Editing a minibinder against a Citrobacter HAD family hydrolase

The target is a HAD family hydrolase from Citrobacter: MNIQISDNSYWVFDLDDTLYKEVDYRNSGFEFIRKEIIRLYQRDIIDLLVKYYDGHSKDIFSDIINLLGLPQTSKDQFIWMYRNHHPTITIDNDVLAILRYLKNTTRGVSILTDGRTITQRNKINALCLQEFTAYISEEFNNAEKPDPLRFELIQSFHSDCDYIYVGDNVNKDFITPNNLGWKTIGILDDGRNIHSQNKSISEQSRPHIWLQSILELKGIILC

The starting design is a minibinder of 65 residues: MERDENGNLSPPQLHVAALQYLREKKAAGTLDREAFFSFLSSLNSDIDPDELAKLQRAFENAARR

Predicted starting complex, target first:
């Protein structure tokens, strides 16, 4: 056994590419924009989207503007549409069951995620995660990982716990919880992560263990 | 710091202010329970009971050696 789990543990989960795949949010946002462009301009950007998904476009919003002949200032409006859309994304019911089990059998469960308040709360609502306390960086003075503020708040509210952080991004997720003596769990990229896991070689950037999927927590938690 | 229609800080901003206060007073050796809750009352006129319980635990944790 790699990590001993107790009822004295406190669990903190990253959101994007940990509880769900951020590529699904991206696809939801571009489908919303595609539908709006059909409605407003009677044009379909599907060919641009296919090119972008294949890695042949560096800036999809600029490509849209050029295709439609729109002013450069329209780019910010499309970015706003992306960031504020109501996403059509889902969470695996077994993942949700794991989170609820932990909430009922341990010291608690929180979500700690970098991003904008409206954007991340739209994700949380769409994924049915409203019952979990969320630490969204924009709401905490933009204190993005590896800033310790949100981790230290959790320690202040929940003393003498065995703290566990679960994330995916070796460039930011594990540095602070490792420095604070938390246990750290990484969820391996199944090929759909937005951010590469290959960039860090530092011991403080690595999680203590890697799981092939978040569902492997069942084997650790449930015996 | 943004305040709602009643002049109260949001829970995140109240938490940040509380943590900063507790760290400053602990470093100065001047932690005091009554002073802490007076400080919180100066920031927010009404604090939800669940939030107050969190802040109480934060004080107790800061007061430990």
């Amino acid at each position: 056994m790699n990590i001993q789990i107790s009822d004295n543990s406190y669990w903190v989960f990253d959101l994007d590419d940990t509880l769900y795949k951020e590529v699904d949010y991206r696809n939801s946002g571009f489908e919303f924009i595609r539908k709006e462009i059909i409605r407003l301009y009677q044009r379909d950007i599907i060919d641009l989207l296919v090119k972008y998904y294949d890695g042949h476009s560096k800036d999809i919003f600029s490509d849209i503007i050029n295709l439609l002949g729109l002013p450069q200032t329209s780019k910010d409006q499309f970015i706003w549409m992306y960031r504020n859309h109501h996403p059509t994304i889902t969470i695996d019911n077994d993942v949700l069951a794991i989170l609820r089990y932990l909430k009922n059998t341990t010291r608690g469960v929180s979500i700690l995620t970098d991003g904008r308040t409206i954007t991340q709360r739209n994700k949380i609502n769409a994924l049915c995660l409203q019952e979990f306390t969320a630490y969204i960086s924009e709401e905490f003075n933009n204190a993005e990982k590896p800033d310790p503020l949100r981790f230290e708040l959790i320690q202040s509210f929940h003393s003498d716990c065995d703290y566990i952080y679960v994330g995916d991004n070796v460039n930011k997720d594990f540095i602070t919880p490792n420095n604070l003596g938390w246990k750290t769990i990484g969820i391996l990229d199944d090929g759909r992560n937005i951010h590469s896991q290959n960039k860090s070689i530092s011991e403080q950037s690595r999680p203590h263990i890697w799981l092939q999927s978040i569902l492997e927590l069942k084997g650790i938690i449930l015996c | 710091m943004e305040r709602d229609e009643n002049g109260n800080l949001s829970p995140p901003q109240l938490h940040v202010a509380a943590l900063q206060y507790l760290r400053e007073k602990k470093a100065a050796g001047t932690l005091d329970r009554e002073a802490f809750f007076s400080f919180l009352s100066s920031l927010n006129s009404d604090i939800d009971p669940d939030e107050l319980a969190k802040l109480q635990r934060a004080f107790e944790n800061a007061a430990r050696r």

Every structure and every effect on binding described here comes from computation, not experiment.

In trial 1, swap in H to Q at position 15, V to I at position 16 and K to L at position 54, and the design ends up a stronger predicted binder. In the binder's first helix, I16 keeps valine's contact with target L149 and also reaches F140, while Q15 stays against target F157 but gives up histidine's contact with L153. In the third helix, L54 lies against target F157, as lysine did. Binder R23 stops packing against target E152 but keeps their salt bridge. More hydrophobic cover for the two phenylalanines plausibly helps, although no single edit can be credited. All three are carried forward in the running best.

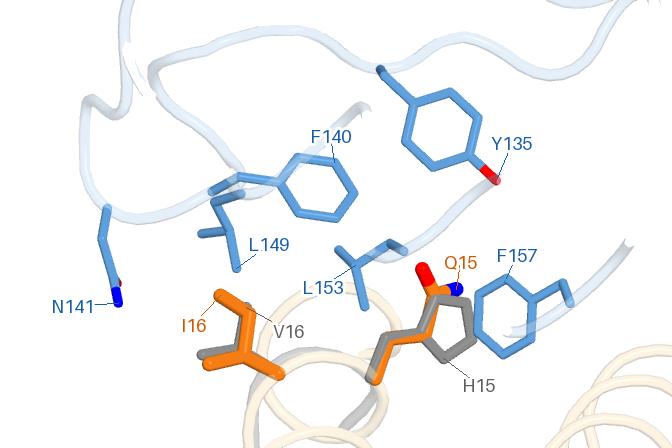
V to I at position 16 and H to Q at position 15, with old side chains gray, new ones orange and target residues, including F140, L149, L153 and F157, blue. Each close-up shows one of several predicted models, with close polar atoms joined by dashes; some don't hold up in repeat predictions, and the text doesn't count them.

Trial 2 compares P to Y at position 12, Q to I at position 15 and R to Y at position 57 with the running best, and the computed outcome is strongly negative for binding. Beforehand, binder P12 rests on target E139 and F140, binder Q15 meets target F157, and binder R57 only grazes the surface. The variant cannot be placed reliably, so its contacts are unknown. Tyrosine may be too bulky for the proline's site, but any of the three edits could be responsible. None is kept.

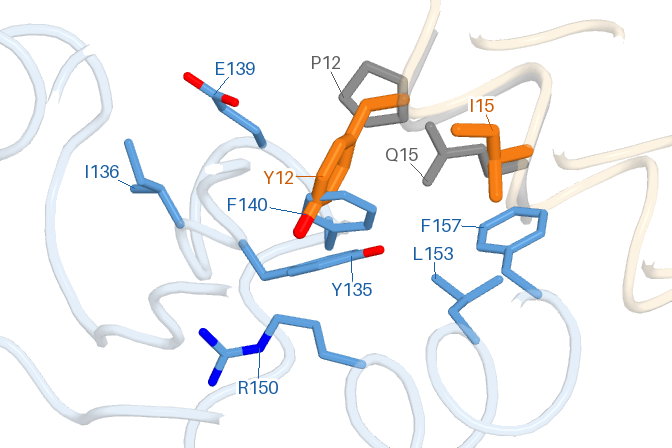
P to Y at position 12 and Q to I at position 15, overlaid on the earlier pose near target E139, F140, L153 and F157.

The mutant in trial 3, with L to Y at position 19, E to R at position 24 and N to Y at position 61, is predicted to be affinity-reducing. Binder L19 touches only target L153, whereas Y19 also meets S156 and E152, hydrogen bonding to the latter. Meanwhile binder R23, one helical turn away, loses its salt bridge to that glutamate. Binder Y61 lies against target S159 and D160 without asparagine's hydrogen bonds to S159 and the S156 backbone, and position 24 has no stable contact in either form. The added packing seems not to repay the lost polar interactions, and the edits are dropped.

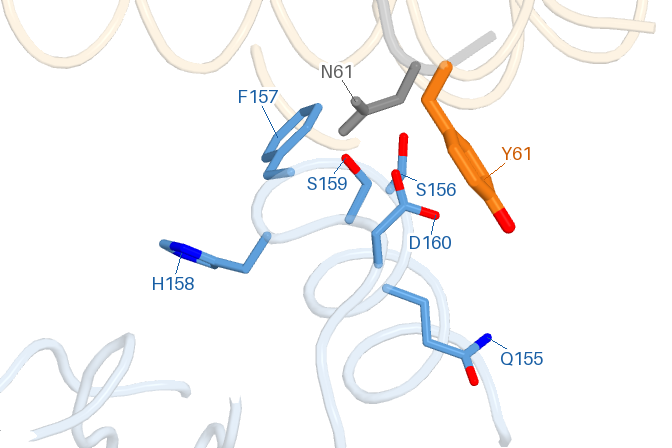
N to Y at position 61, beside the target stretch from Q155 to D160.

In trial 4, R to V at position 23 is expected to leave the binder far less able to bind the target. The arginine reaches from the first helix to pair with target E152, which a short, uncharged valine cannot do. No dependable bound arrangement emerges, but this single edit suggests that the charge pair is an important anchor. The binder retains R23.

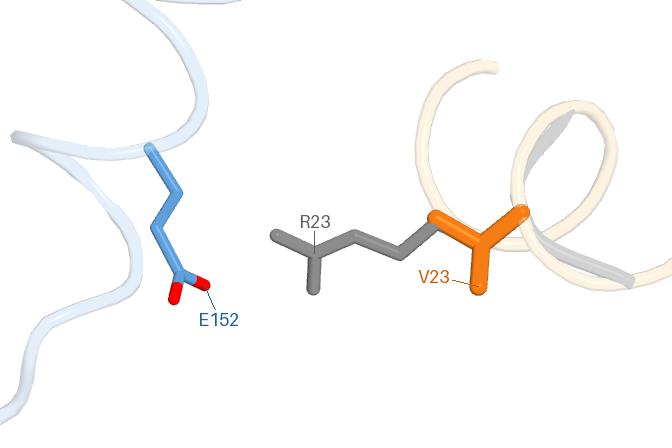
R to V at position 23, overlaid on the earlier pose beside target E152.

In trial 5, note that R to A at position 57 is expected to strengthen the complex. This third-helix arginine only brushes target S156, F157 and H158, and alanine likewise skims the first two. Nearby, binder A58 gains packing against target S156, while binder N61 loses its hydrogen bonds to target S159 and the S156 backbone. Trading a long, little-used side chain for a small one that favors helices may let this segment settle more comfortably. The edit joins the running best.

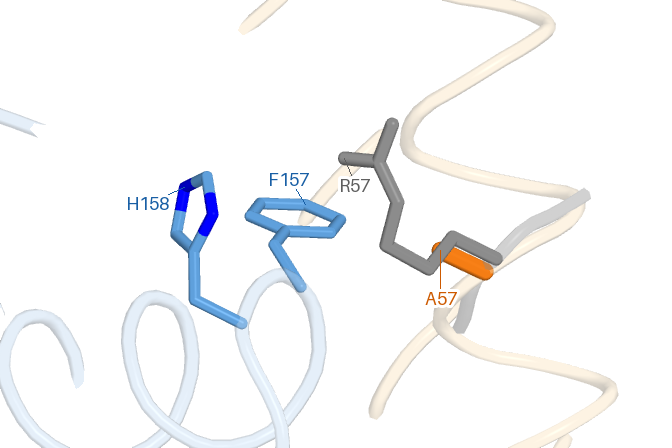
R to A at position 57, near target F157 and H158.

For trial 6, swap in I to M at position 16, A to H at position 57 and R to N at position 64, and predicted binding ends up much weaker. Several contacts appear: binder M16 adds target N141, binder H57 meets target F157 and hydrogen bonds to S159, and binder L55 also reaches target F157. However, binder position 64 loses its salt bridge to target D160, and binder Q13 loses its hydrogen bond to the target E139 backbone. These polar losses may outweigh the gains, though the edits cannot be judged separately. All are discarded.

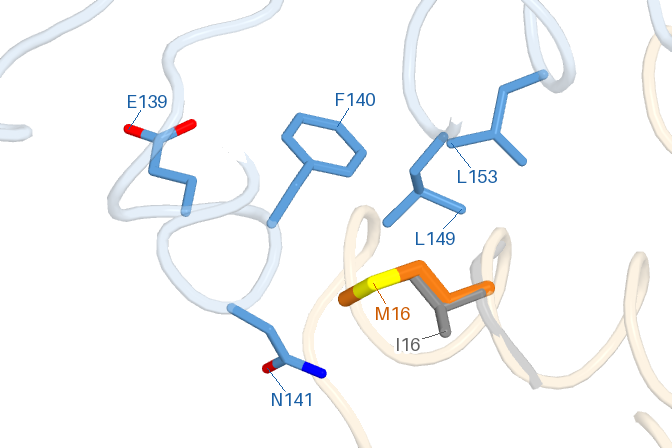
I to M at position 16, among target F140, N141 and L149.

Trial 7 sets N to H at position 61 against the running best, with a computed outcome that is negative for binding. In the running best, binder N61 now hydrogen bonds to the backbone of target Q155 and rests against S159. Histidine keeps only the packing. Binder L19, L54 and L55 gain contacts, but binder A58 loses target S156. The ring probably cannot reproduce the bonding geometry of the small amide, and N61 stays.

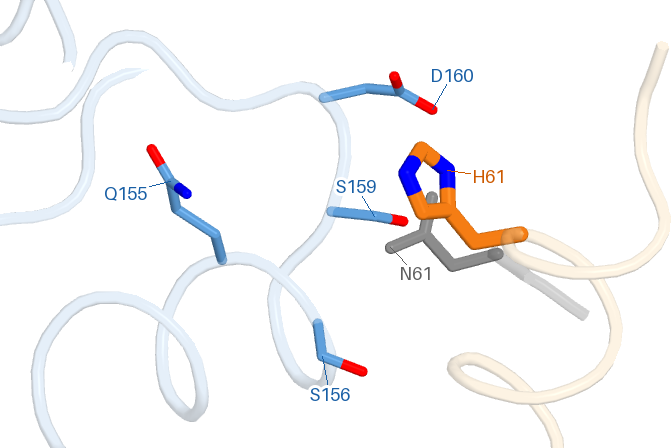
N to H at position 61, with target Q155, S156, S159 and D160.

The mutant in trial 8, A to T at position 58, is classed by prediction as strongly affinity-reducing. Both side chains sit against target S156 and F157, and binder L55 gains a contact with that phenylalanine, so the contacts do not explain the loss. Threonine branches close to the backbone and may crowd a snug site or destabilize the third helix. Alanine is retained.

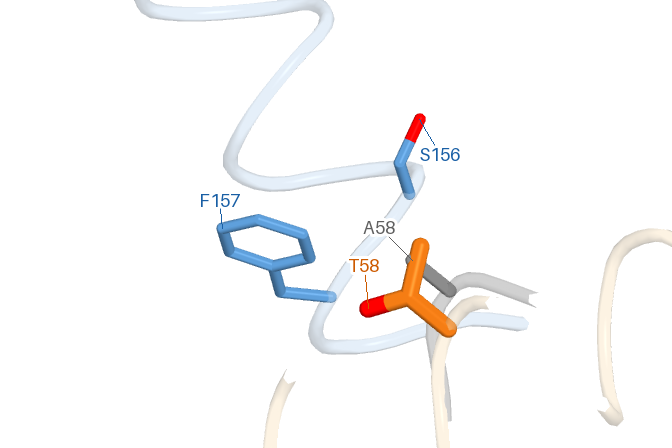
A to T at position 58, facing target S156 and F157.

In trial 9, M to P at position 1 is predicted to leave the binder better able to bind the target. This position lies in the binder's N-terminal loop, where neither residue makes a lasting contact with the target, so the interface offers no explanation. The edit is carried forward.

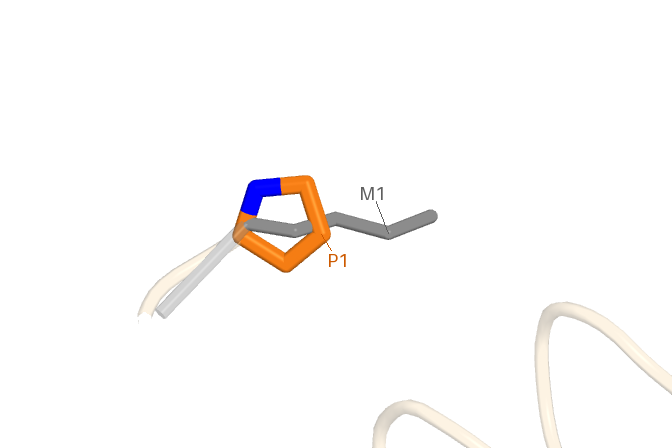
M to P at position 1, with no target residue close enough to be drawn.

In trial 10, L to Y at position 19, N to F at position 61 and A to I at position 62 are together expected to weaken the complex greatly. Binder Y19 spreads beyond target L153 onto E152 and S156, and the salt bridge from binder R23 again disappears. Binder F61 touches target S159 but cannot make asparagine's hydrogen bond to Q155, and binder R64 loses a hydrogen bond to the same serine. Position 62 makes no stable contact before or after. Aromatic bulk appears to displace useful polar interactions, and the running best is unchanged.

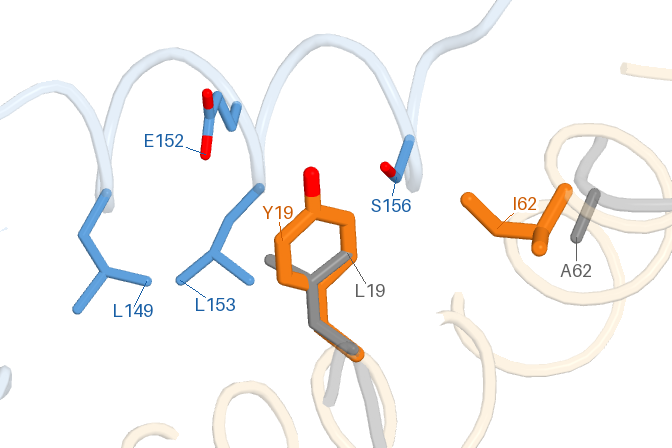
L to Y at position 19 and A to I at position 62, with target L149, E152, L153 and S156.

For trial 11, swap in Q to R at position 15, L to Q at position 19 and R to I at position 23, and the design ends up a far weaker binder in prediction. The original residues line one face of the first helix, meeting target F157, L153 and E152 respectively. The variant has no trustworthy placement, so only chemistry can suggest a reason: it offers charged or polar groups to two hydrophobic residues and a hydrophobic group to an acidic one. The edits are set aside.

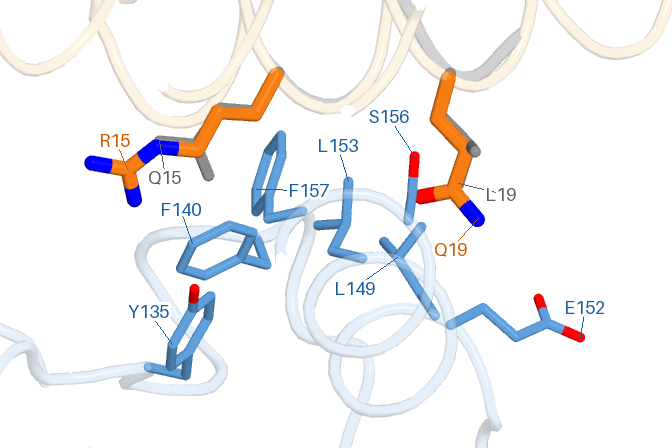
L to Q at position 19 and Q to R at position 15, overlaid on the earlier pose near target E152, L153 and F157.

Trial 12 compares L to Y at position 19 alone with the running best, and the computed effect on binding is negative. Tyrosine keeps leucine's contact with target L153, adds E152 and S156, and hydrogen bonds to E152. In exchange, binder R23 loses its salt bridge, and binder L54 and A58 lose their packing against target F157 and S156 respectively. With the edit isolated, it seems likely that tyrosine competes with the arginine for the glutamate and also nudges the third helix. L19 remains.

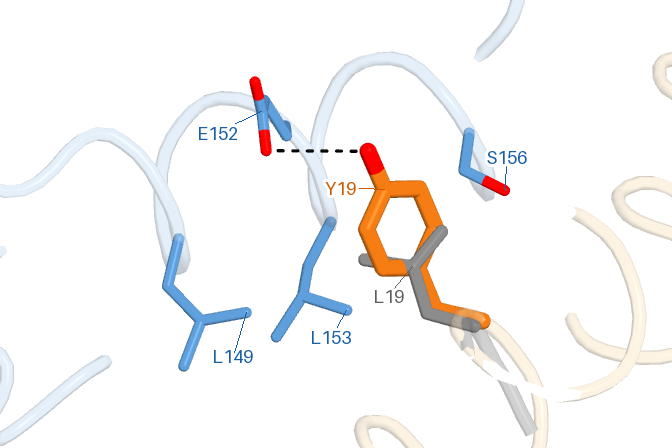
L to Y at position 19, beside target L149, E152, L153 and S156.

The mutant in trial 13 combines L to Y at position 19, D to A at position 48 and N to F at position 61, and its predicted class is affinity-reducing. Binder Y19 again bonds to target E152 while the salt bridge is lost. Also gone are the hydrogen bonds from binder positions 61 and 64 to target Q155 and S159, and the packing of binder A58 against target S156. The penalty is milder than in trial 10, which the contacts do not explain, since position 48 lies in a loop with no steady hold on the target. Nothing is carried forward.

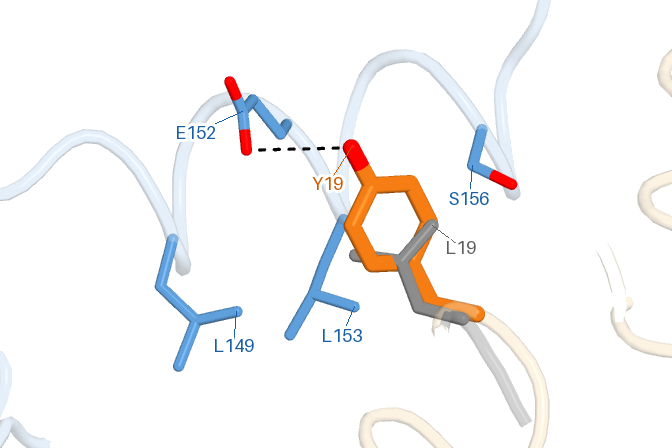
L to Y at position 19 in the trial 13 variant, with target E152, L153 and S156.

In trial 14, R to P at position 23 is expected to leave the binder much less able to bind. Arginine's packing and salt bridge with target E152 both vanish, proline makes no stable contact in their place, and binder A58 loses target S156. Proline may distort the helix, but valine also fares badly here, so the missing charge pair is the simplest shared explanation. The edit is rejected.

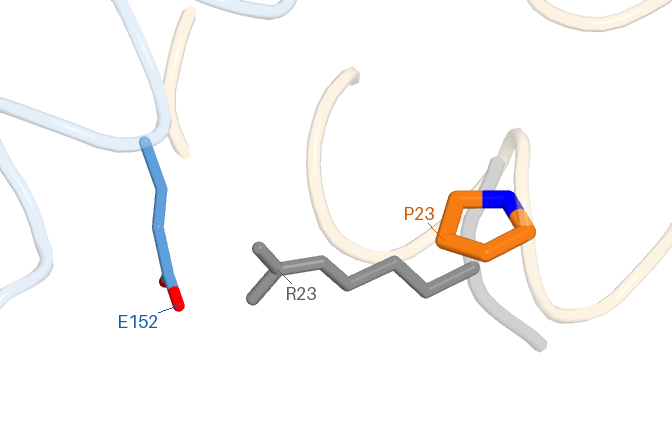
R to P at position 23, beside target E152.

In trial 15, note that N to F at position 61 alone is expected to weaken the complex greatly. The ring lies against target S159 and D160, and binder L19, L54 and L55 gain packing. Yet the hydrogen bond to the target Q155 backbone goes, as do the bond from binder R64 to target S159 and the contact of binder A58 with target S156. As with histidine, a ring seems a poor substitute for the amide. The same edit accompanies a smaller loss in trial 13, so these effects do not simply add. N61 is kept.

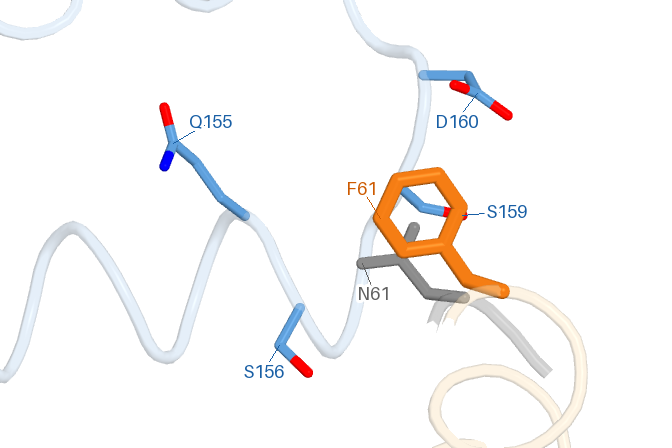
N to F at position 61, with target Q155, S156, S159 and D160.

The overall best design comes from trial 9 and is predicted to bind far better than the start. It carries M to P at position 1, H to Q at position 15, V to I at position 16, K to L at position 54 and R to A at position 57.

Its sequence is: PERDENGNLSPPQLQIAALQYLREKKAAGTLDREAFFSFLSSLNSDIDPDELALLQAAFENAARR

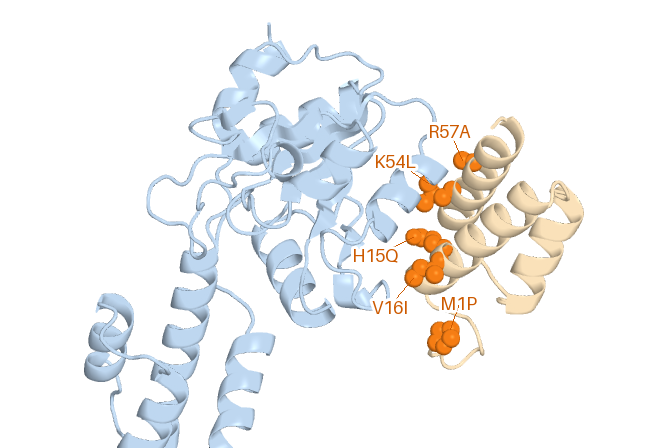
The final complex, with the target pale blue, the binder pale orange and side chains that differ from the start as orange spheres.

Against this target, the predictions favor moderately sized side chains over the hydrophobic patch formed by its F140, L149, L153 and F157. The binder covers it with P12, Q15, I16 and L19 from the first helix and L54 and A58 from the third, although the choices at 15, 16 and 54 are supported only as a group. Small alanines are favored at 57 and 58, and proline at position 1 helps for no evident structural reason.

Around that patch, the predictions favor keeping the polar links: above all binder R23 with target E152 and the small amide of binder N61 with the target Q155 backbone. Less directly supported are binder Q13 with target E139 and N141, and binder R64 with target S159 or D160. They disfavor removing the arginine at 23, placing tyrosine at 19, a ring at 61 or threonine at 58, and in general buying extra packing at the cost of the salt bridge to target E152.